# Side-chain replacements in a minibinder against a Calothrix carrier domain

The target is a carrier domain-containing protein from Calothrix.

Target sequence: MNNLKTMNTIKTIFSDLGIPNNLLHKDNFLRKDLQLDSTETVEVALALKRQLGINMKLETSYDITLGQLCELVETSMLENIKNSS

Starting binder sequence: SEAFEMSEEEREELREAFEEKFAEGEQEYAELRRQNTEVVEEALRRARDPEDRRGLEEARERLRRLEPEGPDGAVEMFPLVRFAKRVLRRLR

Predicted structure:
């Protein structure tokens, strides 16, 4: 699956949190670099559910990059397609 | 005022998410309230724009008067803190 649409959706969600676009690089960590806090992880998870139809809980025990998030989201979307018959 | 609006659907989704976080021990309400209050106070310390300051003062007052606790309180705080974080981002 081409991840361009997925990444752009994710970037829009993060921009709505107030994170400037110049920080939204695939190698930037959600917590360390983008300073996502525990409340914002809730907001991101709900936005992903609303816009992409996936249920994803963002892990809080370790940090991931924006690119890694995109990969997890794409994997979750593929699982939904397989399960929909 | 419009900056603080949320649909009933968004409110319910947030409530369920916070209920899970509190039940799992990933967040404590008292600490969340303290953290959220500090975000608004920090934004007030830095903001110069009169319109931003008016919104922040309203957010602070709503936080002060907030009576529900737990997931309901977290939902009520959410748009107030979101506004304050947007202001802080513009100020760097």
């Amino acid at each position: 699956m081409n991840n361009l649409k997925t990444m752009n959706t994710i970037k829009t969600i993060f921009s709505d949190l107030g994170i400037p676009n110049n920080l939204l690089h695939k190698d930037n960590f959600l917590r360390k670099d983008l300073q996502l806090d525990s409340t914002e992880t809730v907001e991101v998870a709900l936005a992903l559910k609303r816009q992409l139809g996936i249920n994803m809980k963002l892990e809080t025990s370790y940090d991931i990059t924006l690119g890694q998030l995109c990969e997890l989201v794409e994997t979750s979307m593929l699982e939904n397609i397989k399960n929909s018959s | 005022s419009e900056a603080f609006e949320m649909s009933e659907e968004e409110r319910e989704e947030l409530r369920e998410a916070f209920e899970e976080k509190f039940a799992e021990g990933e967040q404590e309400y008292a600490e969340l309230r303290r953290q959220n209050t500090e975000v608004v106070e920090e934004a007030l310390r830095r903001a110069r724009d009169p319109e931003d300051r008016r919104g922040l003062e309203e957010a602070r007052e709503r936080l002060r008067r907030l009576e529900p606790e737990g997931p309901d309180g977290a939902v009520e705080m959410f748009p107030l803190v979101r506004f304050a974080k947007r202001v802080l981002r513009r100020l760097r």

All structures and effects reported here come from computational prediction rather than measurement.

(1) If Lys21 to Ala is made in the binder's first helix, the binder is predicted to bind worse. Lys21 lies against target Val42, whereas the alanine variant cannot be placed reliably on the target. A methyl group is probably too short to cover the valine. The starting design remains the parent.

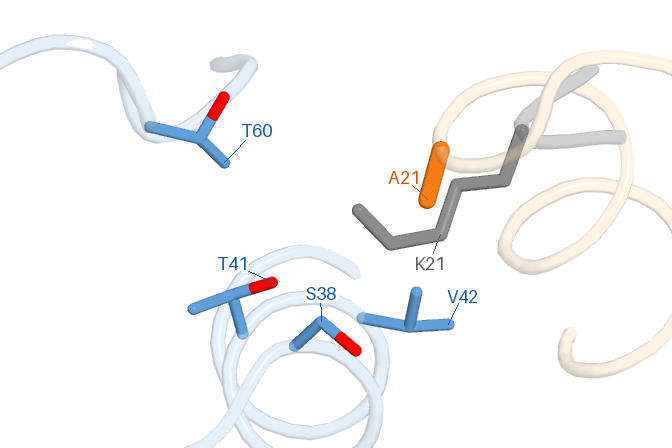
Lys21 to Ala, with the variant laid onto the parent's pose near target Ser38, Thr41, Val42 and Thr60 (old side chain gray, new one orange, target residues blue). Each close-up shows one of several predicted models, with close polar atoms joined by dashes; the text counts only contacts that most of the models share.

(2) Applied to the parent, Phe78 to Ala in the fourth helix favors predicted binding. The ring rests on target Thr39 and Glu43, which alanine only grazes. Elsewhere, binder Phe18 gains packing on target Val42, and binder Lys85 gains a hydrogen bond to the backbone of target Gln35. Removing a bulky ring from beside polar residues may let the helices settle better. This variant becomes the parent.

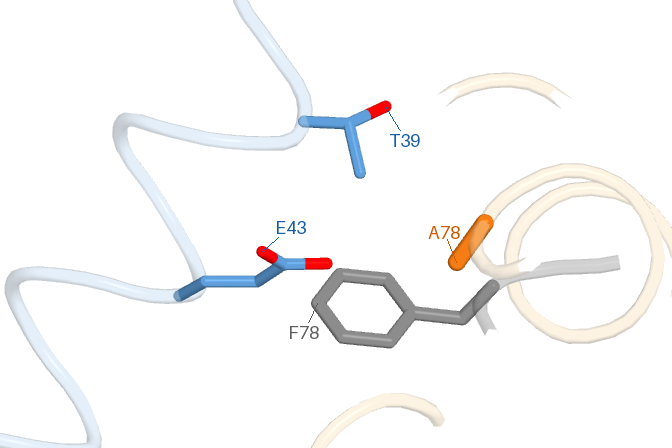
Phe78 to Ala, with target Thr39 and Glu43.

(3) The predicted outcome of combining Glu24 to Asn, Leu32 to Arg and Arg86 to Gln is a large loss. In the parent, loop residue Glu24 forms a salt bridge with target Lys57, Leu32 in the second helix brushes target Ser38 and Thr39, and Arg86 in the fourth hydrogen-bonds to the backbone of target Asp16. The variant has no dependable binding pose and is dropped. No single replacement can be blamed.

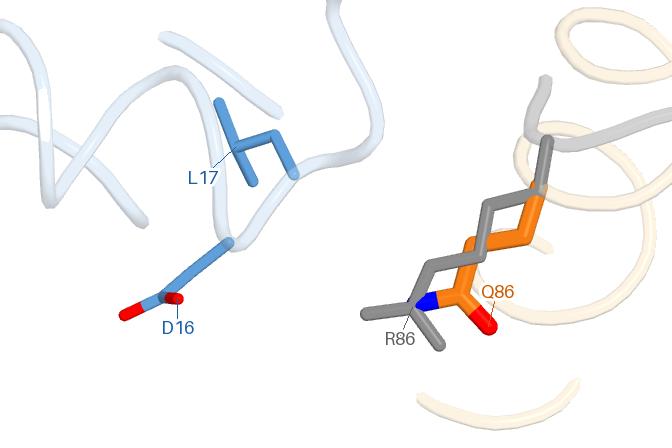
Arg86 to Gln, with target Asp16 and Leu17.

(4) Once Phe18 to Ile is in the first helix, predicted affinity is far lower. The phenylalanine covers target Thr39 and Val42, while the isoleucine variant has no well-defined placement. Both side chains are hydrophobic, so the site appears to need the reach or flat face of the ring as well. Phe18 stays.

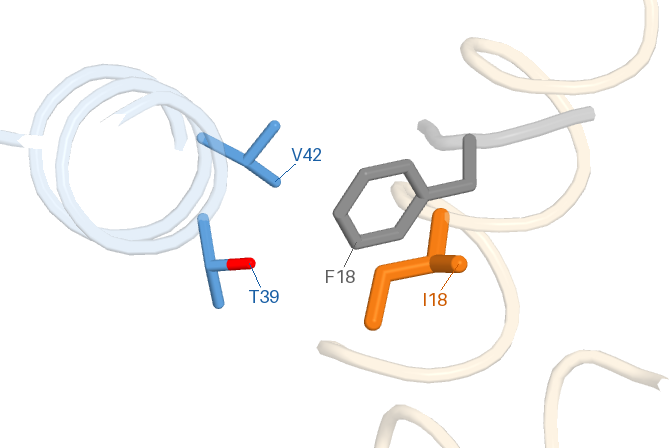
Phe18 to Ile, with target Thr39 and Val42.

(5) If Lys21 to Gln is made, the binder is expected to bind better. Glutamine keeps the packing on target Val42, extends it to Ala45, and hydrogen-bonds to the backbone of Met56 and Leu58. Its neutral amide can both donate and accept hydrogen bonds, which probably suits this exposed target loop.

Binder Glu24 loses its salt bridge to target Lys57, but binder Glu20 gains one to target Lys49. Binder Phe22 also reaches target Val42, and binder Arg82 bonds to the backbone of target Asp16. This variant is the new parent.

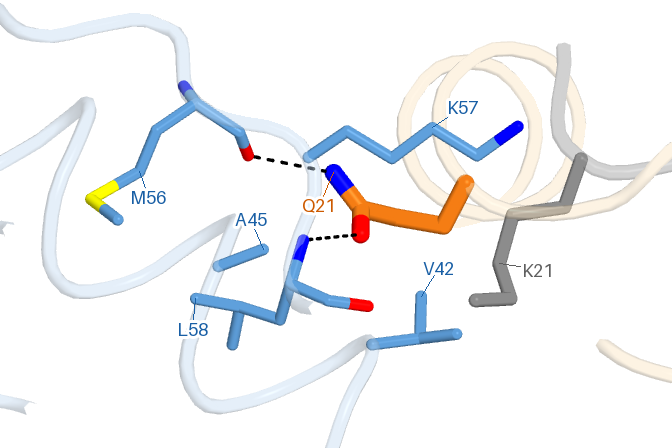
Lys21 to Gln, with the old binder laid onto the new pose near target Val42, Ala45, Met56, Lys57 and Leu58.

(6) Applied to this parent, Glu20 to Pro strongly disfavors modelled binding. The salt bridge to target Lys49 disappears, and proline makes no lasting contact. Neighboring Gln21 also loses its packing on target Val42 and Ala45 and its bond to the Met56 backbone. Proline lacks the amide hydrogen that a helix needs, so it probably distorts the segment that presents Gln21. The replacement is discarded.

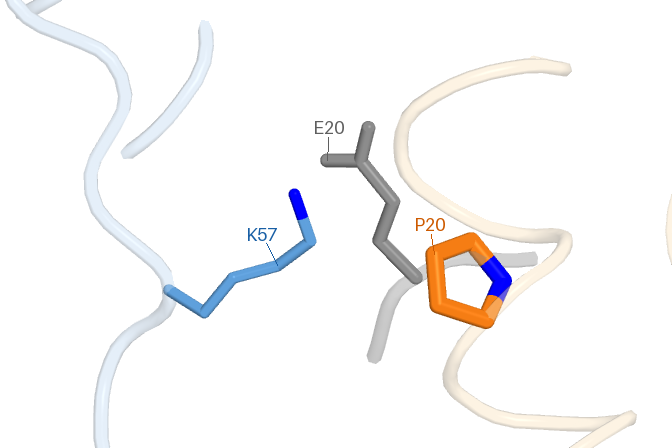
Glu20 to Pro, with the old binder laid onto the new pose near target Lys57.

(7) The computed outcome of Ala17 to Leu, Gln21 to Glu and Leu32 to Gly together is a large loss. Leu17 packs against target Val42 and Leu46, which alanine hardly reaches. Glu21 stays on Val42 but trades the Ala45 contact and the backbone hydrogen bonds for a salt bridge with target Lys57. Gly32 gives up the leucine's light touch on target Ser38 and Thr39.

The pose shifts, and the contacts gained by binder Glu20, Phe22 and Arg82 in variant 5 vanish. New packing and a new salt bridge thus need not improve a design, although the individual effects cannot be separated. The parent is kept.

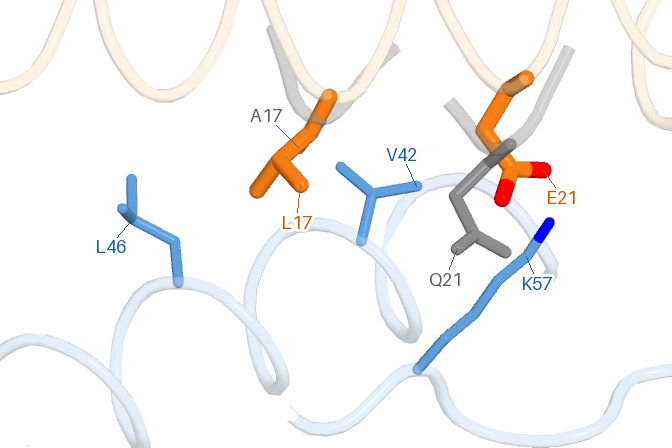
Gln21 to Glu and Ala17 to Leu, with the old binder laid onto the new pose near target Val42, Leu46 and Lys57.

(8) Once Arg82 to Glu is in the fourth helix, expected affinity is lower. Arginine donates a hydrogen bond to the backbone of target Asp16. Glutamate cannot do this, and it brings a negative charge close to target Glu43. The lost bond and the repulsion probably both contribute, and Arg82 is retained.

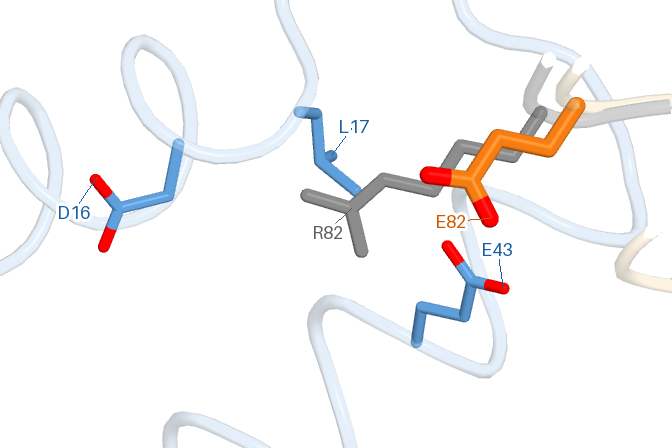
Arg82 to Glu, with target Asp16, Leu17 and Glu43.

(9) If Gln35 to Glu is made in the binder's second helix, predicted binding improves. The glutamine only skims target Ser38. Glutamate sits against that serine, hydrogen-bonds to both its backbone and its side chain, and forms a salt bridge with target Arg31. A carboxylate is a good acceptor for backbone amides and hydroxyls, which may outweigh the loss of the bond from binder Arg86 to target Asp16. This variant becomes the parent.

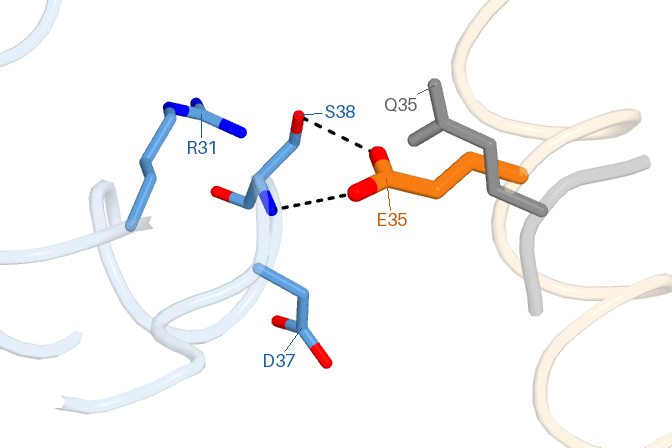
Gln35 to Glu, with target Arg31, Asp37 and Ser38.

(10) Applied to the new parent, Glu20 to Ile is predicted to be about binding-neutral. The salt bridge to target Lys49 gives way to a faint contact with target Lys57. The bridge therefore seems dispensable, which supports backbone distortion as the explanation for the proline result. The parent keeps Glu20.

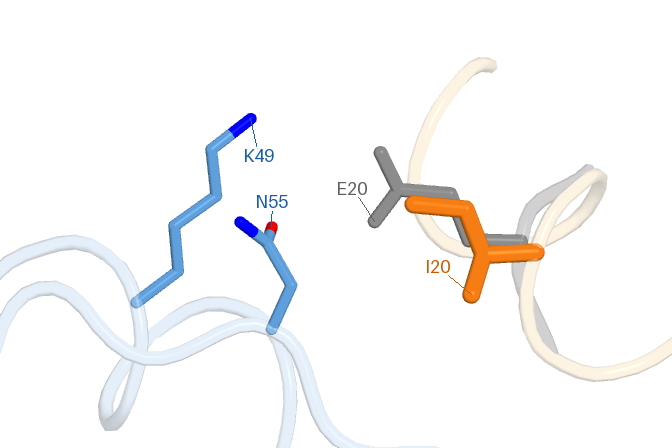
Glu20 to Ile, with target Lys49 and Asn55.

(11) The modelled outcome of Glu9 to Arg, Gly25 to Asp and Val81 to Asn together is an improvement. Positions 9, in the first helix, and 25, in the following loop, have no persistent target contact before or after. In the fourth helix, Val81 scarcely meets target Asp37, whereas Asn81 hydrogen-bonds to it. That bond is a plausible contributor, but no variant isolates it.

Binder Gln21 gains packing on target Leu58 while losing its contacts with Ala45 and the Met56 backbone. Binder Leu32 settles on target Thr39, binder Arg89 loses a bond to the backbone of target Leu34, and binder Glu35 comes near the like charge of target Asp37. All three replacements pass into the parent.

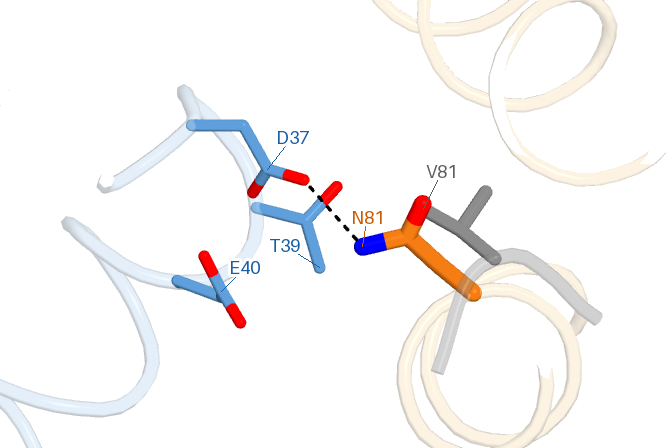
Val81 to Asn, with target Asp37, Thr39 and Glu40.

(12) Once Glu20 to Leu is in the sequence, predicted affinity is essentially unchanged. In this parent, Glu20 only brushes target Lys49, Asn55 and Lys57. Leucine rests on Asn55, and binder Glu35 is no longer close to target Asp37. A polar neighbor probably offers leucine little hydrophobic surface to bury. The replacement is not kept.

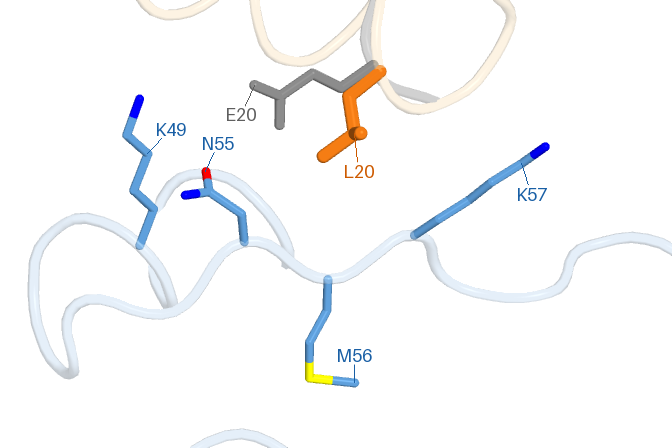
Glu20 to Leu, with target Lys49, Asn55, Met56 and Lys57.

(13) If Arg86 to Lys is made, the binder is expected to bind about equally well. Arg86 again bonds to the backbone of target Asp16 in this parent. Lysine preserves that bond and adds packing on target Leu17, while binder Gln21 loses its packing on target Leu58. Either long, positive donor appears adequate, and Arg86 stays.

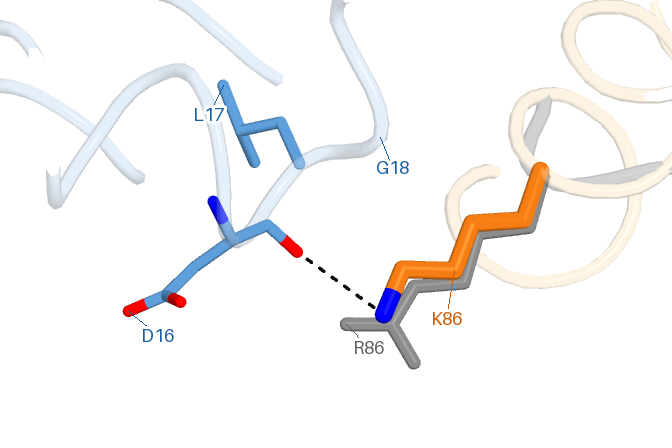
Arg86 to Lys, with target Asp16, Leu17 and Gly18.

(14) Applied to the parent, Glu20 to Arg has little effect on computed binding. Arginine lies against target Asn55, replacing glutamate's marginal contacts. Tolerance of a full charge reversal suggests that this position is at the edge of the interface. The parent is unchanged.

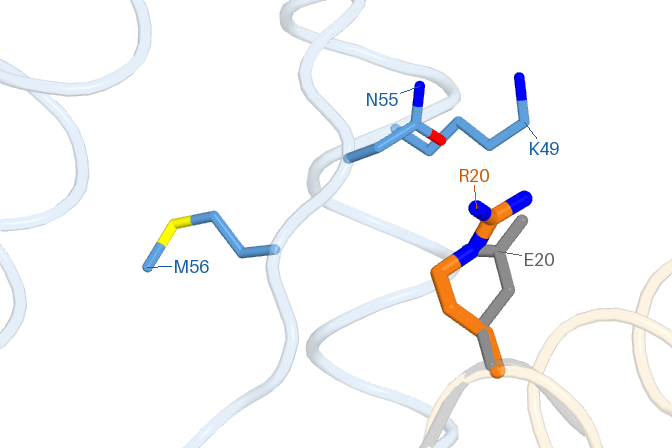
Glu20 to Arg, with target Lys49, Asn55 and Met56.

(15) The predicted outcome of Lys85 to Pro in the fourth helix is a large loss. Lysine forms salt bridges with target Asp37 and Glu40, bonds to the backbone of target Gln35, and packs against Glu40. Proline keeps only the packing. It leaves this acidic patch without one of its positive partners and may also kink the helix. Lys85 is retained.

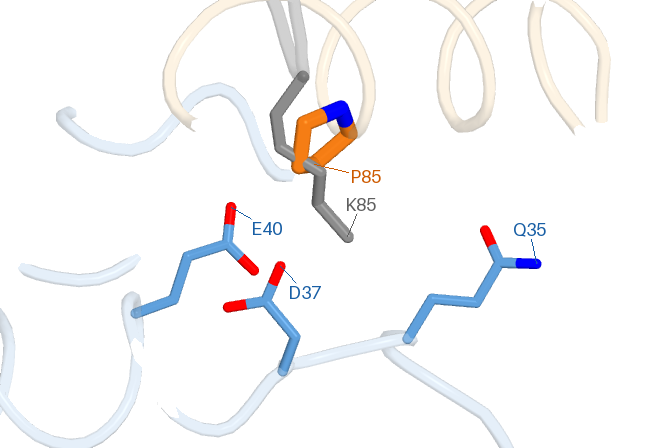
Lys85 to Pro, with target Gln35, Asp37 and Glu40.

(16) Once Phe18 to Gly is in the sequence, modelled affinity is far lower. Packing on target Val42 dwindles to a slight touch. New contacts, from binder Gln21 to target Lys57 and from binder Phe22 to target Ser38, do not compensate. Glycine may weaken the helix, but the loss with isoleucine suggests that the ring itself matters. Phe18 stays.

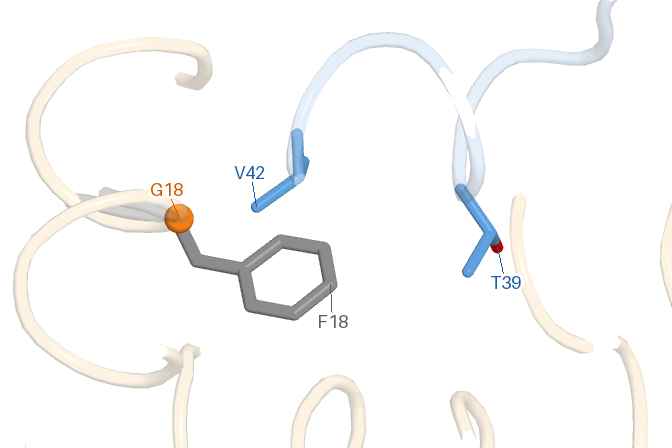
Phe18 to Gly, with target Thr39 and Val42.

(17) If Glu16 to Asp is made in the first helix, predicted binding stays about the same. Glutamate just reaches target Lys49, and the shorter aspartate has no stable contact. Binder Gln21 loses its packing on target Leu58, while binder Glu35 no longer lies near target Asp37. Position 16 appears peripheral, and the parent is kept.

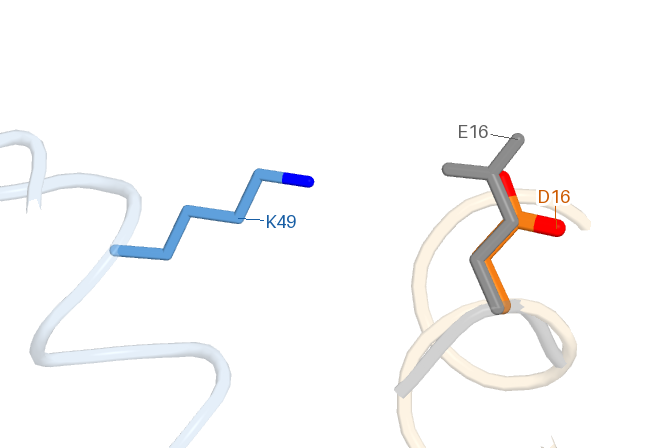
Glu16 to Asp, with target Lys49.

(18) Applied to the parent, Arg92 to Lys at the binder's C-terminus is expected to be about binding-neutral. A glancing contact with target Gln35 becomes an equally light one with target Pro20, and the proximity of binder Glu35 to target Asp37 is again relieved. The chain end seems to contribute little, and the replacement is not adopted.

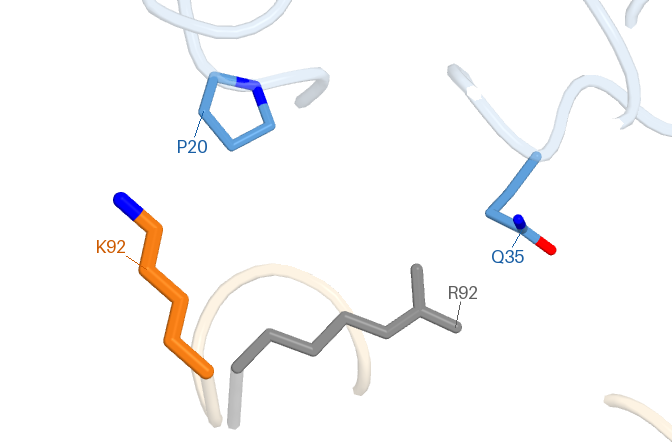
Arg92 to Lys, with target Pro20 and Gln35.

The best design is variant 11, which carries Glu9 to Arg, Lys21 to Gln, Gly25 to Asp, Gln35 to Glu, Phe78 to Ala and Val81 to Asn. It is predicted to bind far better than the starting design, and its interface is modelled with confidence.

Final binder sequence: SEAFEMSEREREELREAFEEQFAEDEQEYAELRRENTEVVEEALRRARDPEDRRGLEEARERLRRLEPEGPDGAVEMAPLNRFAKRVLRRLR

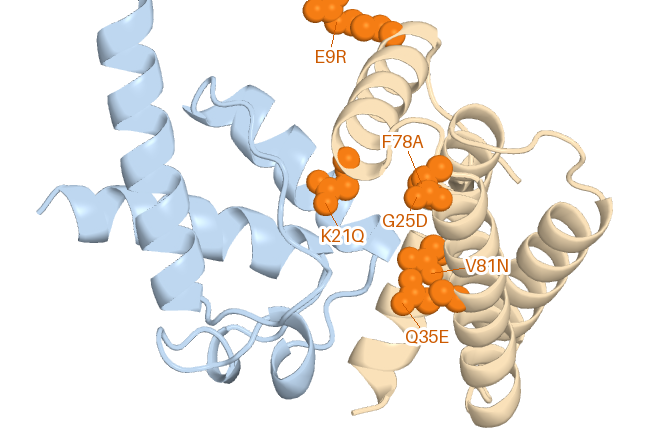
The whole final complex, with the target pale blue, the binder pale orange, and side chains that differ from the start as orange spheres.

The predictions favor hydrophobic cover for target Val42 and Leu46. Binder Phe18 and Phe22 lie on Val42, with the ring at 18 preferred to isoleucine or glycine, while Leu14 and Glu13 lie on Leu46 and Glu13 also pairs with target Arg50. Position 21 favors glutamine, which packs on Val42 and bonds to the backbone of target Leu58. Target Ser38 suits a carboxylate at binder position 35, with Leu32 alongside and Asn36 bonding to target Thr39.

Along the fourth helix, the predictions favor positive or hydrogen-bond-donating side chains. Lys85 pairs with target Asp37 and Glu40, Arg89 pairs with Glu40 and bonds to the target backbone, Asn81 bonds to Asp37, and arginine or lysine at 86 reaches the backbone of target Asp16. Binder positions 16, 20 and 92 tolerate change but show no predicted gain. The predictions disfavor phenylalanine relative to alanine at 78, alanine at 21, a negative charge at 82 near target Glu43, and proline at helical positions 20 and 85.